# A minibinder against Aurantimonadaceae dihydrofolate reductase

The binder covers two neighbouring surfaces of this dihydrofolate reductase: a stretch of β-sheet flanked by hydrophobic side chains, and a methionine-bearing helix with its adjoining loops. All structures and binding changes here are computed, and none has been observed experimentally.

Target sequence: MPWTLPTDLRHFRELTLGRPMIMGRKTYESIGKALDGRDTIVLTRQAGFEAAGVLTVPDAETAVKAARMMAASRGANEIVMAGGGEMYRIFLPLTDRIELTLVEAEPEGDTFFPAFETEGFARLESRAPPQNPRDSAPIRFETWSRVKQSAPG

Starting binder: QKFLIMDAPDLLESKLLKRDPKLWKGMKSRNNQIKFLRLLSKYYKYLESKSGSSSSSSYDGFDPDDFERAADALERGDREAAMRYLGLDPDDQ

Computed backbone of the complex, before any changes:
């Protein structure tokens, strides 16, 4: 109950439903369970970590391989990495698109903010969804996409 | 509040996973090993369906159902049988 952003929760559901989802252990613990309709992978070096409904893997390479196998098996075209902080740095080089939720009352912190422009991303969309009185604060959604340029090699 | 999205293109097939040491060293939980084996079974059956062949020898001379049999063996506590289905030596030094 520390936040009430139903519009963001619905957006999260729309982005992740039907897709493999990779997350760190702390992010999994914040969610508290494997969410229905998604294949959940928890990336942690903690040996023996288990949780109902998740596959635990020890490294990013295995996480990506497992996610690709899950995507193929269910006909999904995308894999979602849902955080947390160290996971963003590991997976940003593999990322094609970034979906941000910006909350007006929260400053953009430096705890996560890698320099998207130095990684070749451009903002495709920035929009405020219809106001929802149950949201604790106004929300803005942004989509950033990796700029695909003809490689010289 | 950030989600990183990766395109999931067709995975380049690799012959590695039957004997991959990471299957055993990095996934030390029996339940995780079982889940991974069932994922492999599903994936290799998907690959068979894309090739237009249902032959059990399509990938490196192994039956994709061997992943499911290995998972079933682990679920029953028979680690030695599971390793035999995977073509692994349970006593490998």
């Amino acid at each position: 109950m520390p936040w009430t952003l139903p519009t963001d929760l619905r957006h999260f559901r729309e982005l992740t439903l039907g897709r493999p989802m990779i997350m760190g252990r702390k992010t999994y613990e914040s969610i508290g369970k494997a969410l229905d309709g998604r294949d959940t992978i928890v990336l942690t070096r903690q040996a023996g970590f288990e949780a109902a409904g998740v596959l635990t893997v020890p490294d990013a390479e295995t996480a990506v391989k497992a996610a690709r196998m899950m995507a193929a098996s269910r006909g999904a075209n995308e894999i979602v990495m849902a955080g947390g902080g160290e996971m963003y740095r590991i997976f940003l080089p593999l990322t094609d698109r970034i979906e941000l939720t910006l909350v007006e009352a929260e400053p953009e912190g430096d705890t996560f903010f890698p320099a998207f422009e130095t990684e070749g991303f451009a903002r495709l969309e920035s929009r405020a969804p219809p106001q929802n009185p149950r949201d604790s604060a106004p929300i803005r959604f942004e989509t950033w996409s990796r700029v695909k340029q003809s490689a010289p090699g | 509040q950030k989600f990183l999205i990766m395109d999931a293109p067709d995975l380049l097939e690799s012959k590695l996973l039957k004997r991959d040491p990471k299957l055993w060293k990095g996934m030390k939980s029996r339940n995780n090993q079982i889940k991974f084996l069932r994922l492999l079974s599903k994936y290799y059956k998907y690959l068979e369906s894309k090739s237009g062949s249902s032959s059990s020898s399509s990938y490196d001379g192994f039956d994709p159902d061997d992943f499911e049999r290995a998972a079933d063996a682990l679920e029953r506590g028979d680690r030695e049988a599971a390793m035999r289905y995977l073509g692994l030596d349970p006593d490998d030094q």

The binder's N-terminal strand pairs with target backbone on both sides, along Asn77–Met81 and Asp96–Thr101. Its second helix lies across target Leu55 and Ala66–Ser73. Each variant is made from the incumbent, the best design so far, and compared with it.

## K2I+S14A+D66N

Binder Lys2 packs against target Tyr88, Leu100 and Phe112, while Ser14 and Asp66 have no steady partners. Predicted affinity is essentially unchanged. Ile2 keeps the backbone hydrogen bond to Tyr88 and similar packing, suggesting that lysine's charge is dispensable here.

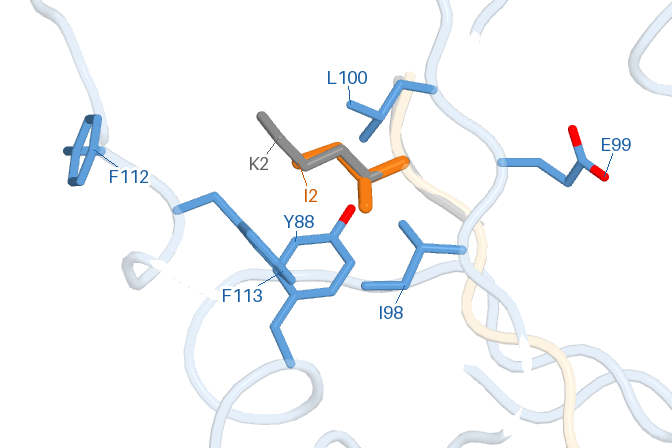
K2I near target Tyr88, Leu100, Phe112 and Phe113, with the old side chain gray, the new one orange and target residues blue. The close-ups each come from a single predicted structure, whose polar contacts are dashed; the discussion ignores those that don't recur across predictions.

## K22Q+S29I+K35L

Binder Lys22 forms a salt bridge with target Glu61, Ser29 hydrogen-bonds to Glu50, and Lys35 to the backbone of Ala51 and Val54. The predicted effect is neutral. Those polar links disappear, but Ile29 and Leu35 both reach target Leu55, so hydrophobic packing may compensate.

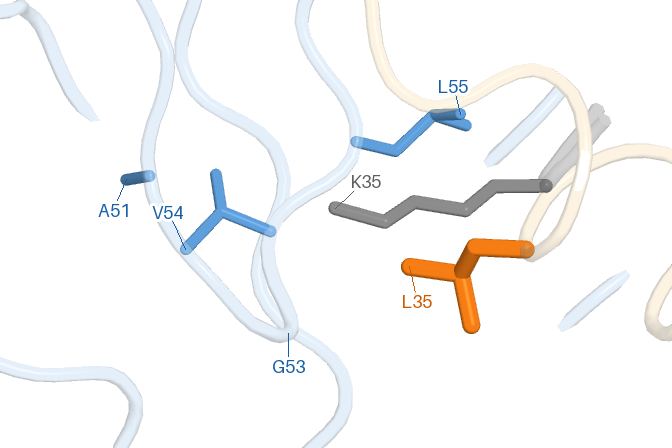
K35L beside target Ala51, Gly53, Val54 and Leu55.

## L4S+M6K+P9R

Binder Leu4 nestles among target Met81, Tyr88, Phe91, Leu92 and Ile98. Met6 touches Ile79, Phe91 and Leu94, and Pro9 has no regular contact. The result is a large predicted loss, with no reliable placement of the binder. Putting a hydroxyl and a charge into this oily groove is a plausible cause.

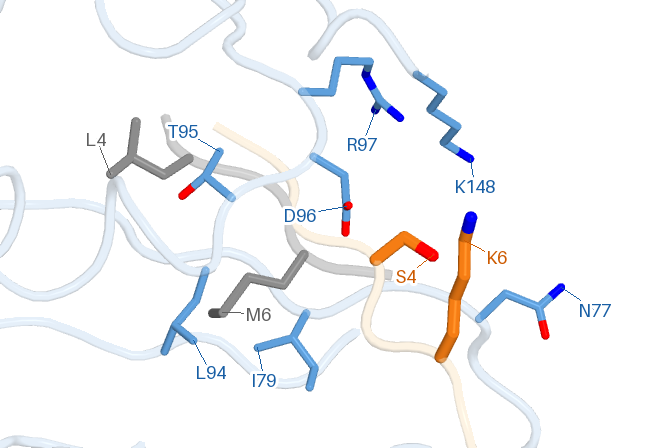
L4S and M6K laid onto the earlier design's pose, near target Ile79, Leu94, Thr95 and Asp96.

## I5L+M27Q+Y43R

Binder Ile5 rests on target Glu78, Val80 and Arg97, Met27 on Leu55, and Tyr43 on Met69 and Ala72. Predicted affinity is far lower, and the binding mode becomes uncertain. Leucine favors strands less than isoleucine does, and the other mutations make packing residues more polar. Any of these could contribute.

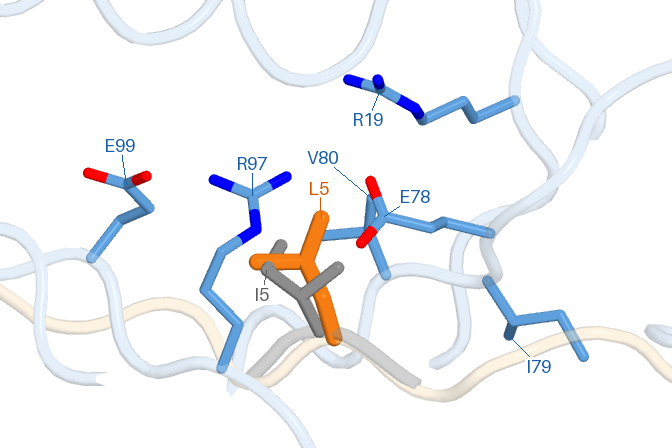
I5L near target Glu78, Val80 and Arg97.

## L17V+R30E+L39Y

Binder Leu17 touches target Met69, Arg30 grazes Glu50, and Leu39 packs against Ala66, Met69 and Met70. The predicted effect is negative. Val17 and Glu30 make no lasting contact. Binder Tyr39 hydrogen-bonds to target Asp39 but leaves Ala66 and Met69, and the new bond probably fails to repay the lost packing.

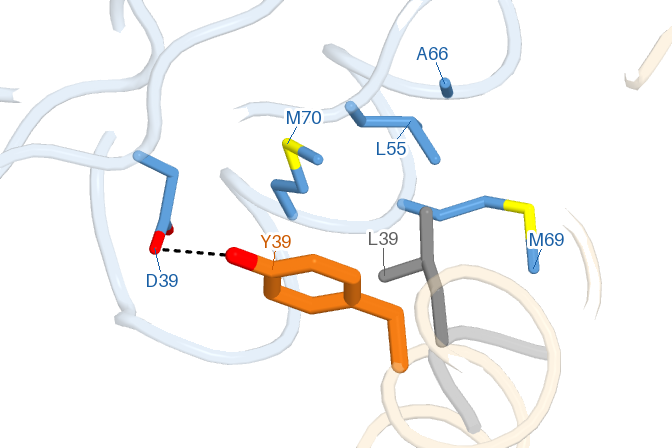
L39Y with target Asp39, Ala66, Met69 and Met70.

## I5P+N32H+K35R

Binder Ile5 pairs with the backbone of target Asp96 and Arg97. Asn32 hydrogen-bonds to the backbone of Phe49 and Thr56, and Lys35 to that of Ala51 and Val54. Predicted affinity is much lower, and no dependable complex emerges. Proline is the likeliest cause, since it lacks the amide hydrogen needed for strand pairing.

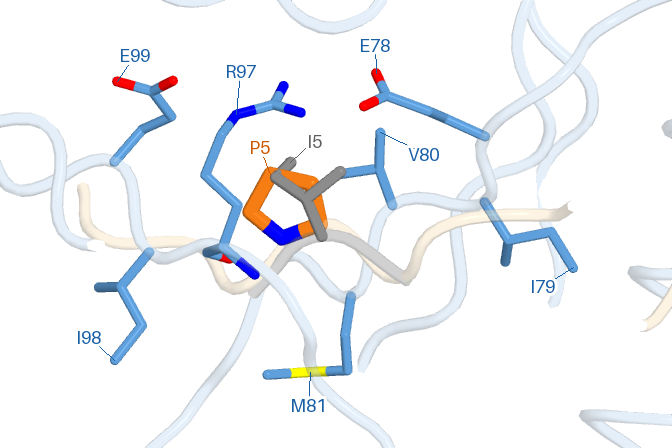
I5P near target Glu78, Val80, Arg97 and Ile98.

## K2Y+M6F+L16F

Binder Lys2 contacts target Tyr88 and Leu100, Met6 lies against Ile79, Phe91 and Leu94, and Leu16 brushes Lys65. Predicted affinity holds roughly level. Tyr2 adds target Ile98 and Phe116, Phe6 trades Leu94 for Val64, and Phe16 finds no partner. The strand apparently has room for aromatic rings without clearly profiting from them.

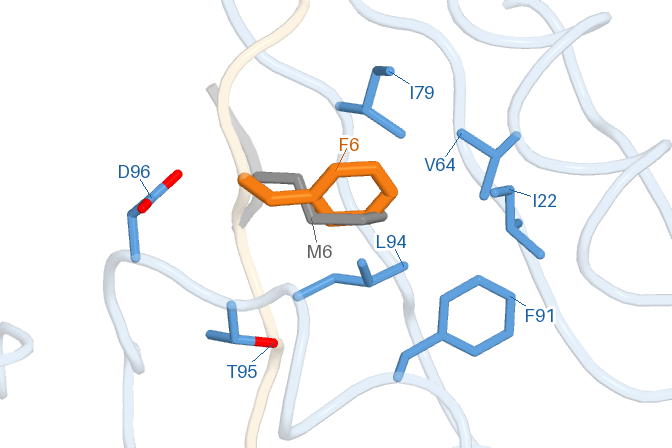
M6F among target Val64, Ile79, Phe91 and Leu94.

## L4A+M6I+D7K

Binder Leu4 and Met6 fill the groove around target Phe91, while Asp7 sits near the like charges of Glu78 and Asp96. There is no clear predicted change. Ala4 and Ile6 make less contact but preserve the backbone pairing, and Lys7 removes the repulsion. These effects may cancel, or the pairing may matter more than side-chain bulk.

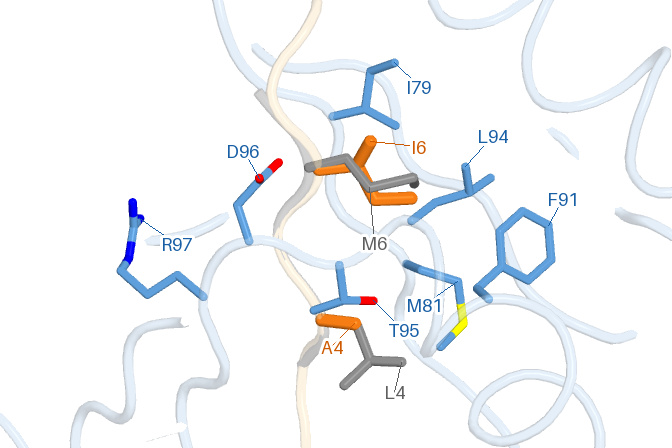
L4A and M6I near target Ile79, Met81, Phe91 and Leu94.

## L4Q+R30P+F36V

Binder Leu4 occupies the pocket by target Met81 and Phe91, Arg30 skims Glu50, and Phe36 covers Leu55 and Met69. The variant shows a predicted loss. Gln4 hydrogen-bonds to target Tyr88 and Thr95 but gives up Phe91, Leu92 and Ile98, and Val36 hardly reaches Leu55. Poorer packing may be responsible, or Pro30 may disturb the binder's helix.

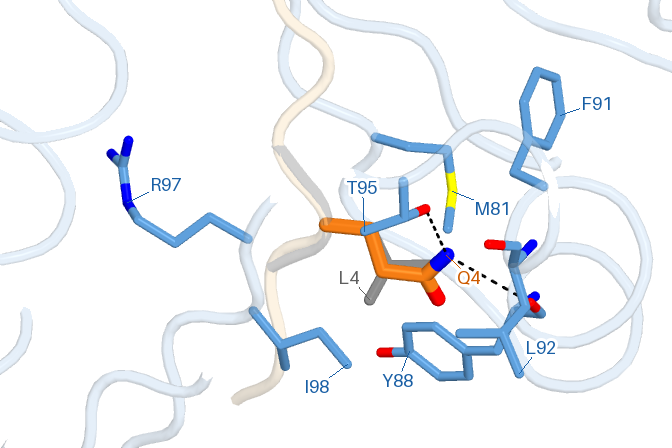
L4Q surrounded by target Met81, Tyr88, Phe91, Leu92, Thr95 and Ile98.

## F3I+P9R+N31T

Binder Phe3 packs against target Phe12, Leu15, Val80 and Ala82, Pro9 has no stable partner, and Asn31 hydrogen-bonds to Glu50. Predicted affinity is higher, and this variant becomes the incumbent.

Ile3 retains target Phe12 and Leu15, Arg9 reaches Asn77, and Thr31 only grazes Glu50. Binder Asp7 no longer crowds target Glu78 and Asp96. Reduced repulsion and a strand-favoring, β-branched Ile3 may both help, but no mutation can be credited alone.

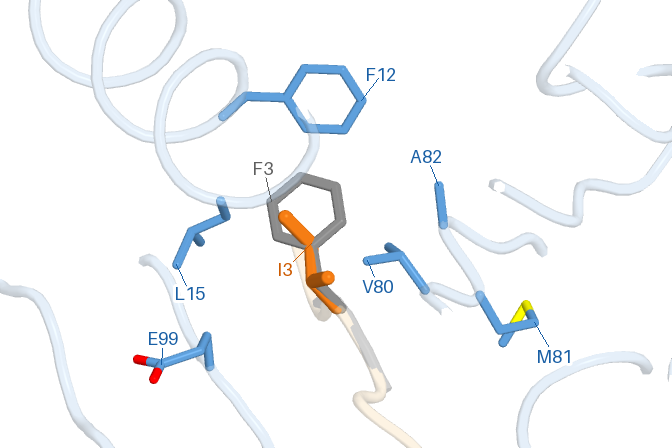
F3I near target Phe12, Leu15, Val80 and Ala82.

## I3F+M6K+M27F

Binder Ile3 touches target Phe12 and Leu15, Met6 touches Ile79, Phe91 and Leu94, and Met27 now rests on Val57. Predicted affinity is lower. Phe3 regains target Val80 and Ala82, and Phe27 adds Pro58. Lys6 abandons its hydrophobic partners for a salt bridge with Asp96, probably a poor exchange, though the reversal at position 3 may also count.

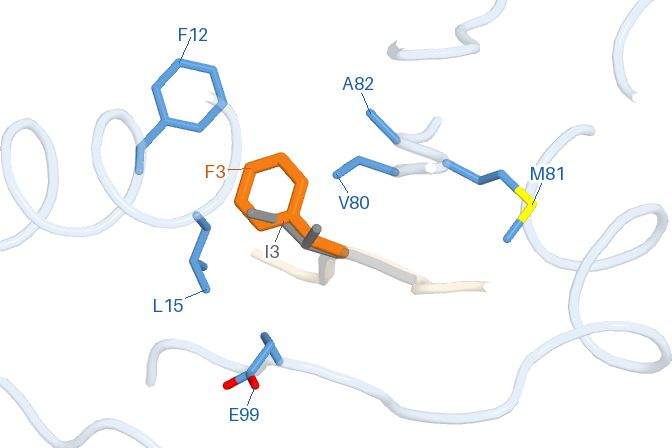
I3F beside target Phe12, Leu15, Val80 and Ala82.

## I5E+L12F+K35E

Binder Ile5 lies against target Glu78 and Arg97, Leu12 brushes Arg68, and Lys35 hydrogen-bonds to the backbone of Ala51 and Val54. The predicted effect is strongly negative, leaving no trustworthy binding geometry. Glu5 would place a negative charge beside target Glu78, and Glu35 cannot donate lysine's hydrogen bonds. Either could be costly.

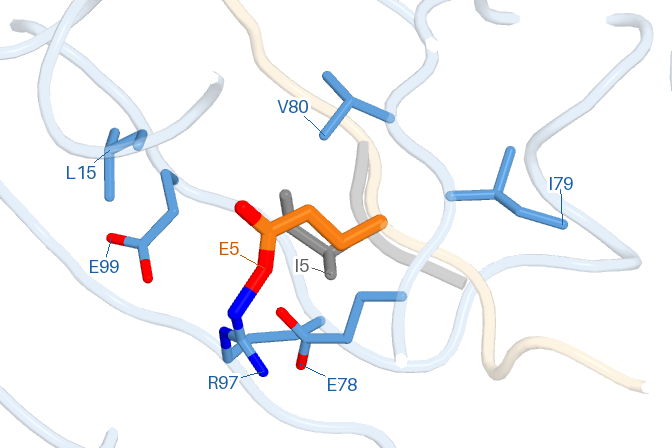
I5E near target Glu78, Val80, Arg97 and Glu99.

## K28R+L39M+L40F

Binder Lys28 touches target Ala47, Leu39 spans Ala66, Met69 and Met70, and Leu40 meets Met69. A large predicted loss follows. Met39 and Phe40 keep the same partners, while Arg28 loosens from Ala47. Binder Phe36 loses target Met69, hinting at a shifted helix, but the contacts do not explain so large a drop.

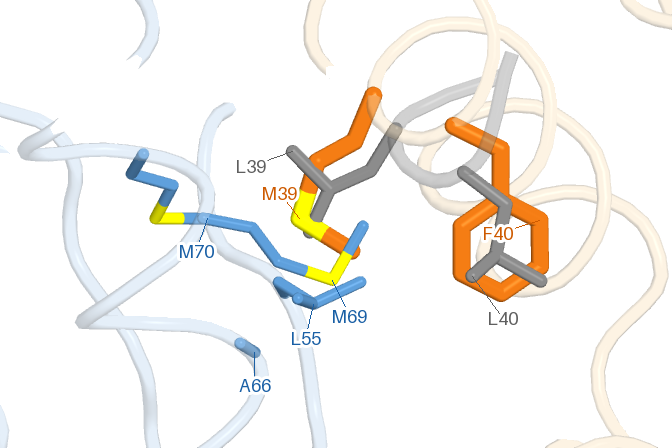
L39M and L40F against target Leu55, Ala66, Met69 and Met70.

## I5F+A8H+Y43H

Binder Ile5 contacts target Glu78 and Arg97, Ala8 contacts Asn77–Ile79, and Tyr43 contacts Met69 and Ala72. Predicted affinity stays about the same. Phe5 extends to target Leu15, Val80 and Glu99, His8 hydrogen-bonds to the Arg68 backbone, and His43 switches to Asp39, Ser73 and Arg74. Lost packing at binder Ile3 and Met6, plus renewed repulsion at Asp7, may offset these additions.

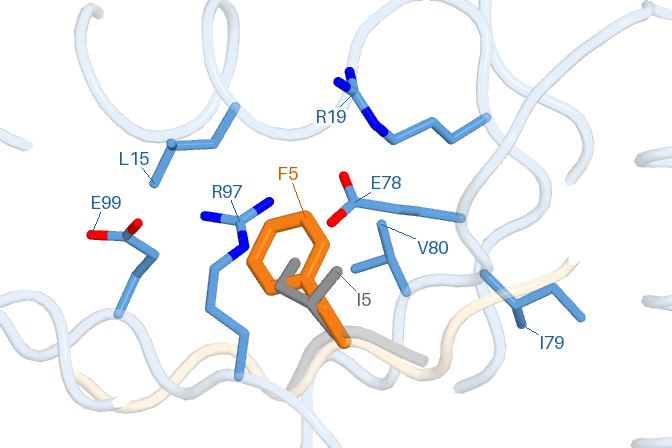
I5F among target Leu15, Glu78, Val80, Arg97 and Glu99.

## L23I+F36L+K42R

Binder Leu23 lightly touches target Thr62, Phe36 covers Leu55 and Met69, and Lys42 rests on Ser73. The predicted effect is negative. Ile23 settles against Thr62, but Leu36 and Arg42 scarcely reach their partners. As with Val36, a smaller side chain seems unable to cover the patch that phenylalanine does.

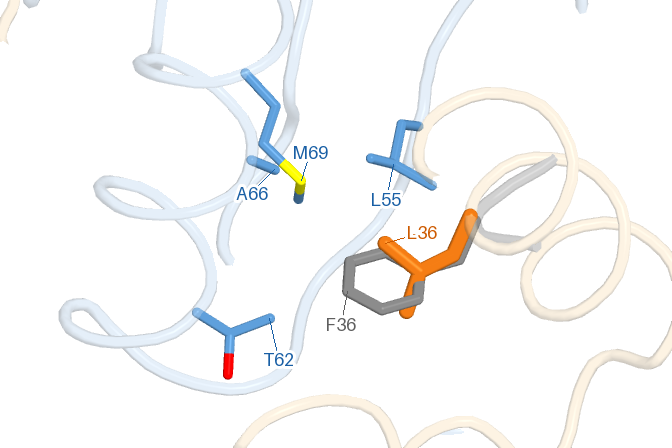
F36L near target Leu55, Thr62, Ala66 and Met69.

## L16S+L17I+P21I

Binder Leu16 packs against target Lys65, Leu17 against Lys65 and Met69, and Pro21 makes no steady contact. The predicted gain is large, and the variant takes over as incumbent.

None of the new side chains touches the target consistently. Instead, binder Glu13 forms a salt bridge with target Arg68, and binder Arg19 with target Glu61. The mutations may reshape the loop and first helix so that existing charges meet partners, although their individual roles are unresolved.

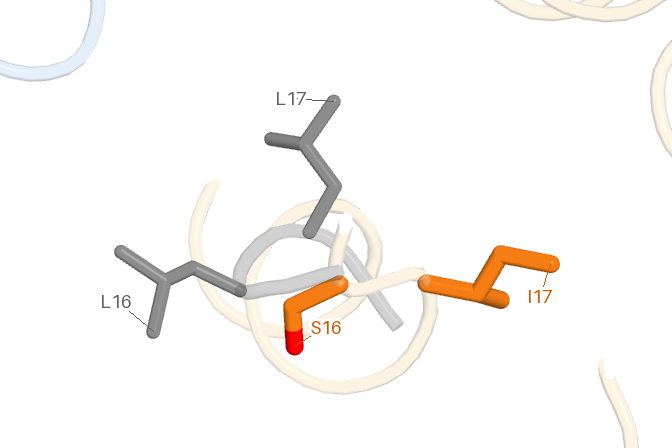
L17I and L16S with the old binder laid onto the new pose, where no target residue is close enough to be drawn.

## K2I+D10E+S58D

Binder Lys2 packs against target Tyr88, Leu100 and Phe113. Asp10 forms a salt bridge with Lys148 while lying near Asp96, and Ser58 has no partner. The predicted effect is negligible. Ile2 exchanges target Phe113 for Pro114 and Phe116, and Glu10 loses the bridge but stays near Asp96. The altered packing may balance that loss.

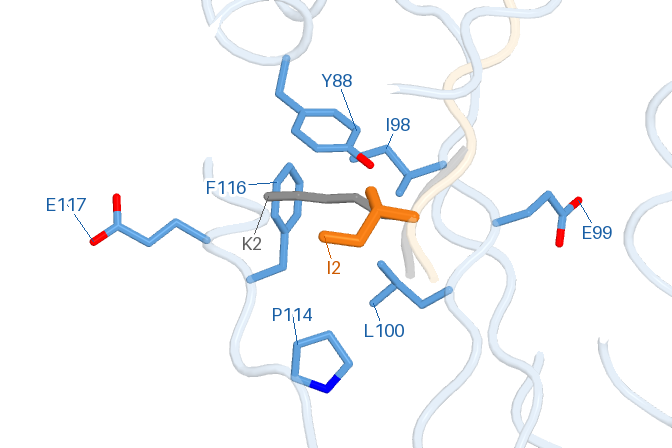
K2I near target Tyr88, Leu100, Pro114 and Phe116.

## K2I+D10E+E48I

Binder Lys2 again starts against target Tyr88, Leu100 and Phe113, and Asp10 near Lys148 and Asp96, while Glu48 makes no stable contact. Predicted affinity shows no real change. Ile2 packs as in the previous variant, Glu10 merely brushes target Arg68, and Ile48 finds no partner. Position 2 again appears permissive.

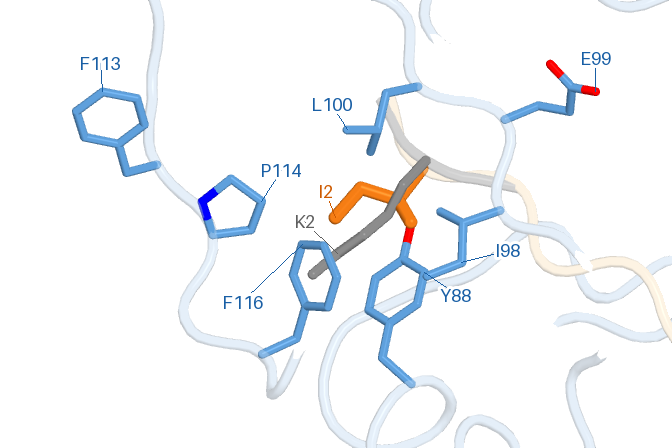
K2I with target Tyr88, Leu100, Phe113, Pro114 and Phe116.

## What the predictions favor

The best design carries F3I+P9R+N31T and L16S+L17I+P21I. Its modelled interface is confident, and its predicted affinity is far higher than that of the starting binder.

Final binder: QKILIMDARDLLESKSIKRDIKLWKGMKSRTNQIKFLRLLSKYYKYLESKSGSSSSSSYDGFDPDDFERAADALERGDREAAMRYLGLDPDDQ

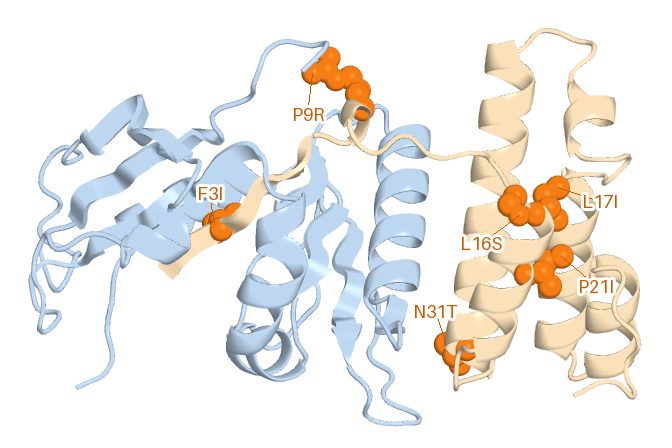
The final complex, with the target pale blue, the binder pale orange and side chains that differ from the start as orange spheres.

The predictions favor an unbroken N-terminal strand paired with target Asn77–Met81 and Asp96–Thr101, with nonpolar side chains at binder positions 3 to 6. Size is flexible: Ala4, Phe5, Ile6 and Phe6 all appear in neutral variants, although Leu5 appears in one with a large predicted loss. Position 2 accepts lysine, isoleucine or tyrosine.

On the second helix, they favor keeping binder Phe36, Leu39 and Leu40 against the hydrophobic surface around target Met69. Nearby, the best design matches charges, with binder Glu13, Arg19 and Asp20 meeting target Arg68, Glu61 and Lys65, respectively.

Because mutations come in groups, the cautions are inferences. The predictions argue against polar or charged side chains at positions 4 to 6, proline within the strand, smaller residues at 36 and replacements at 39, even when a new hydrogen bond or salt bridge forms.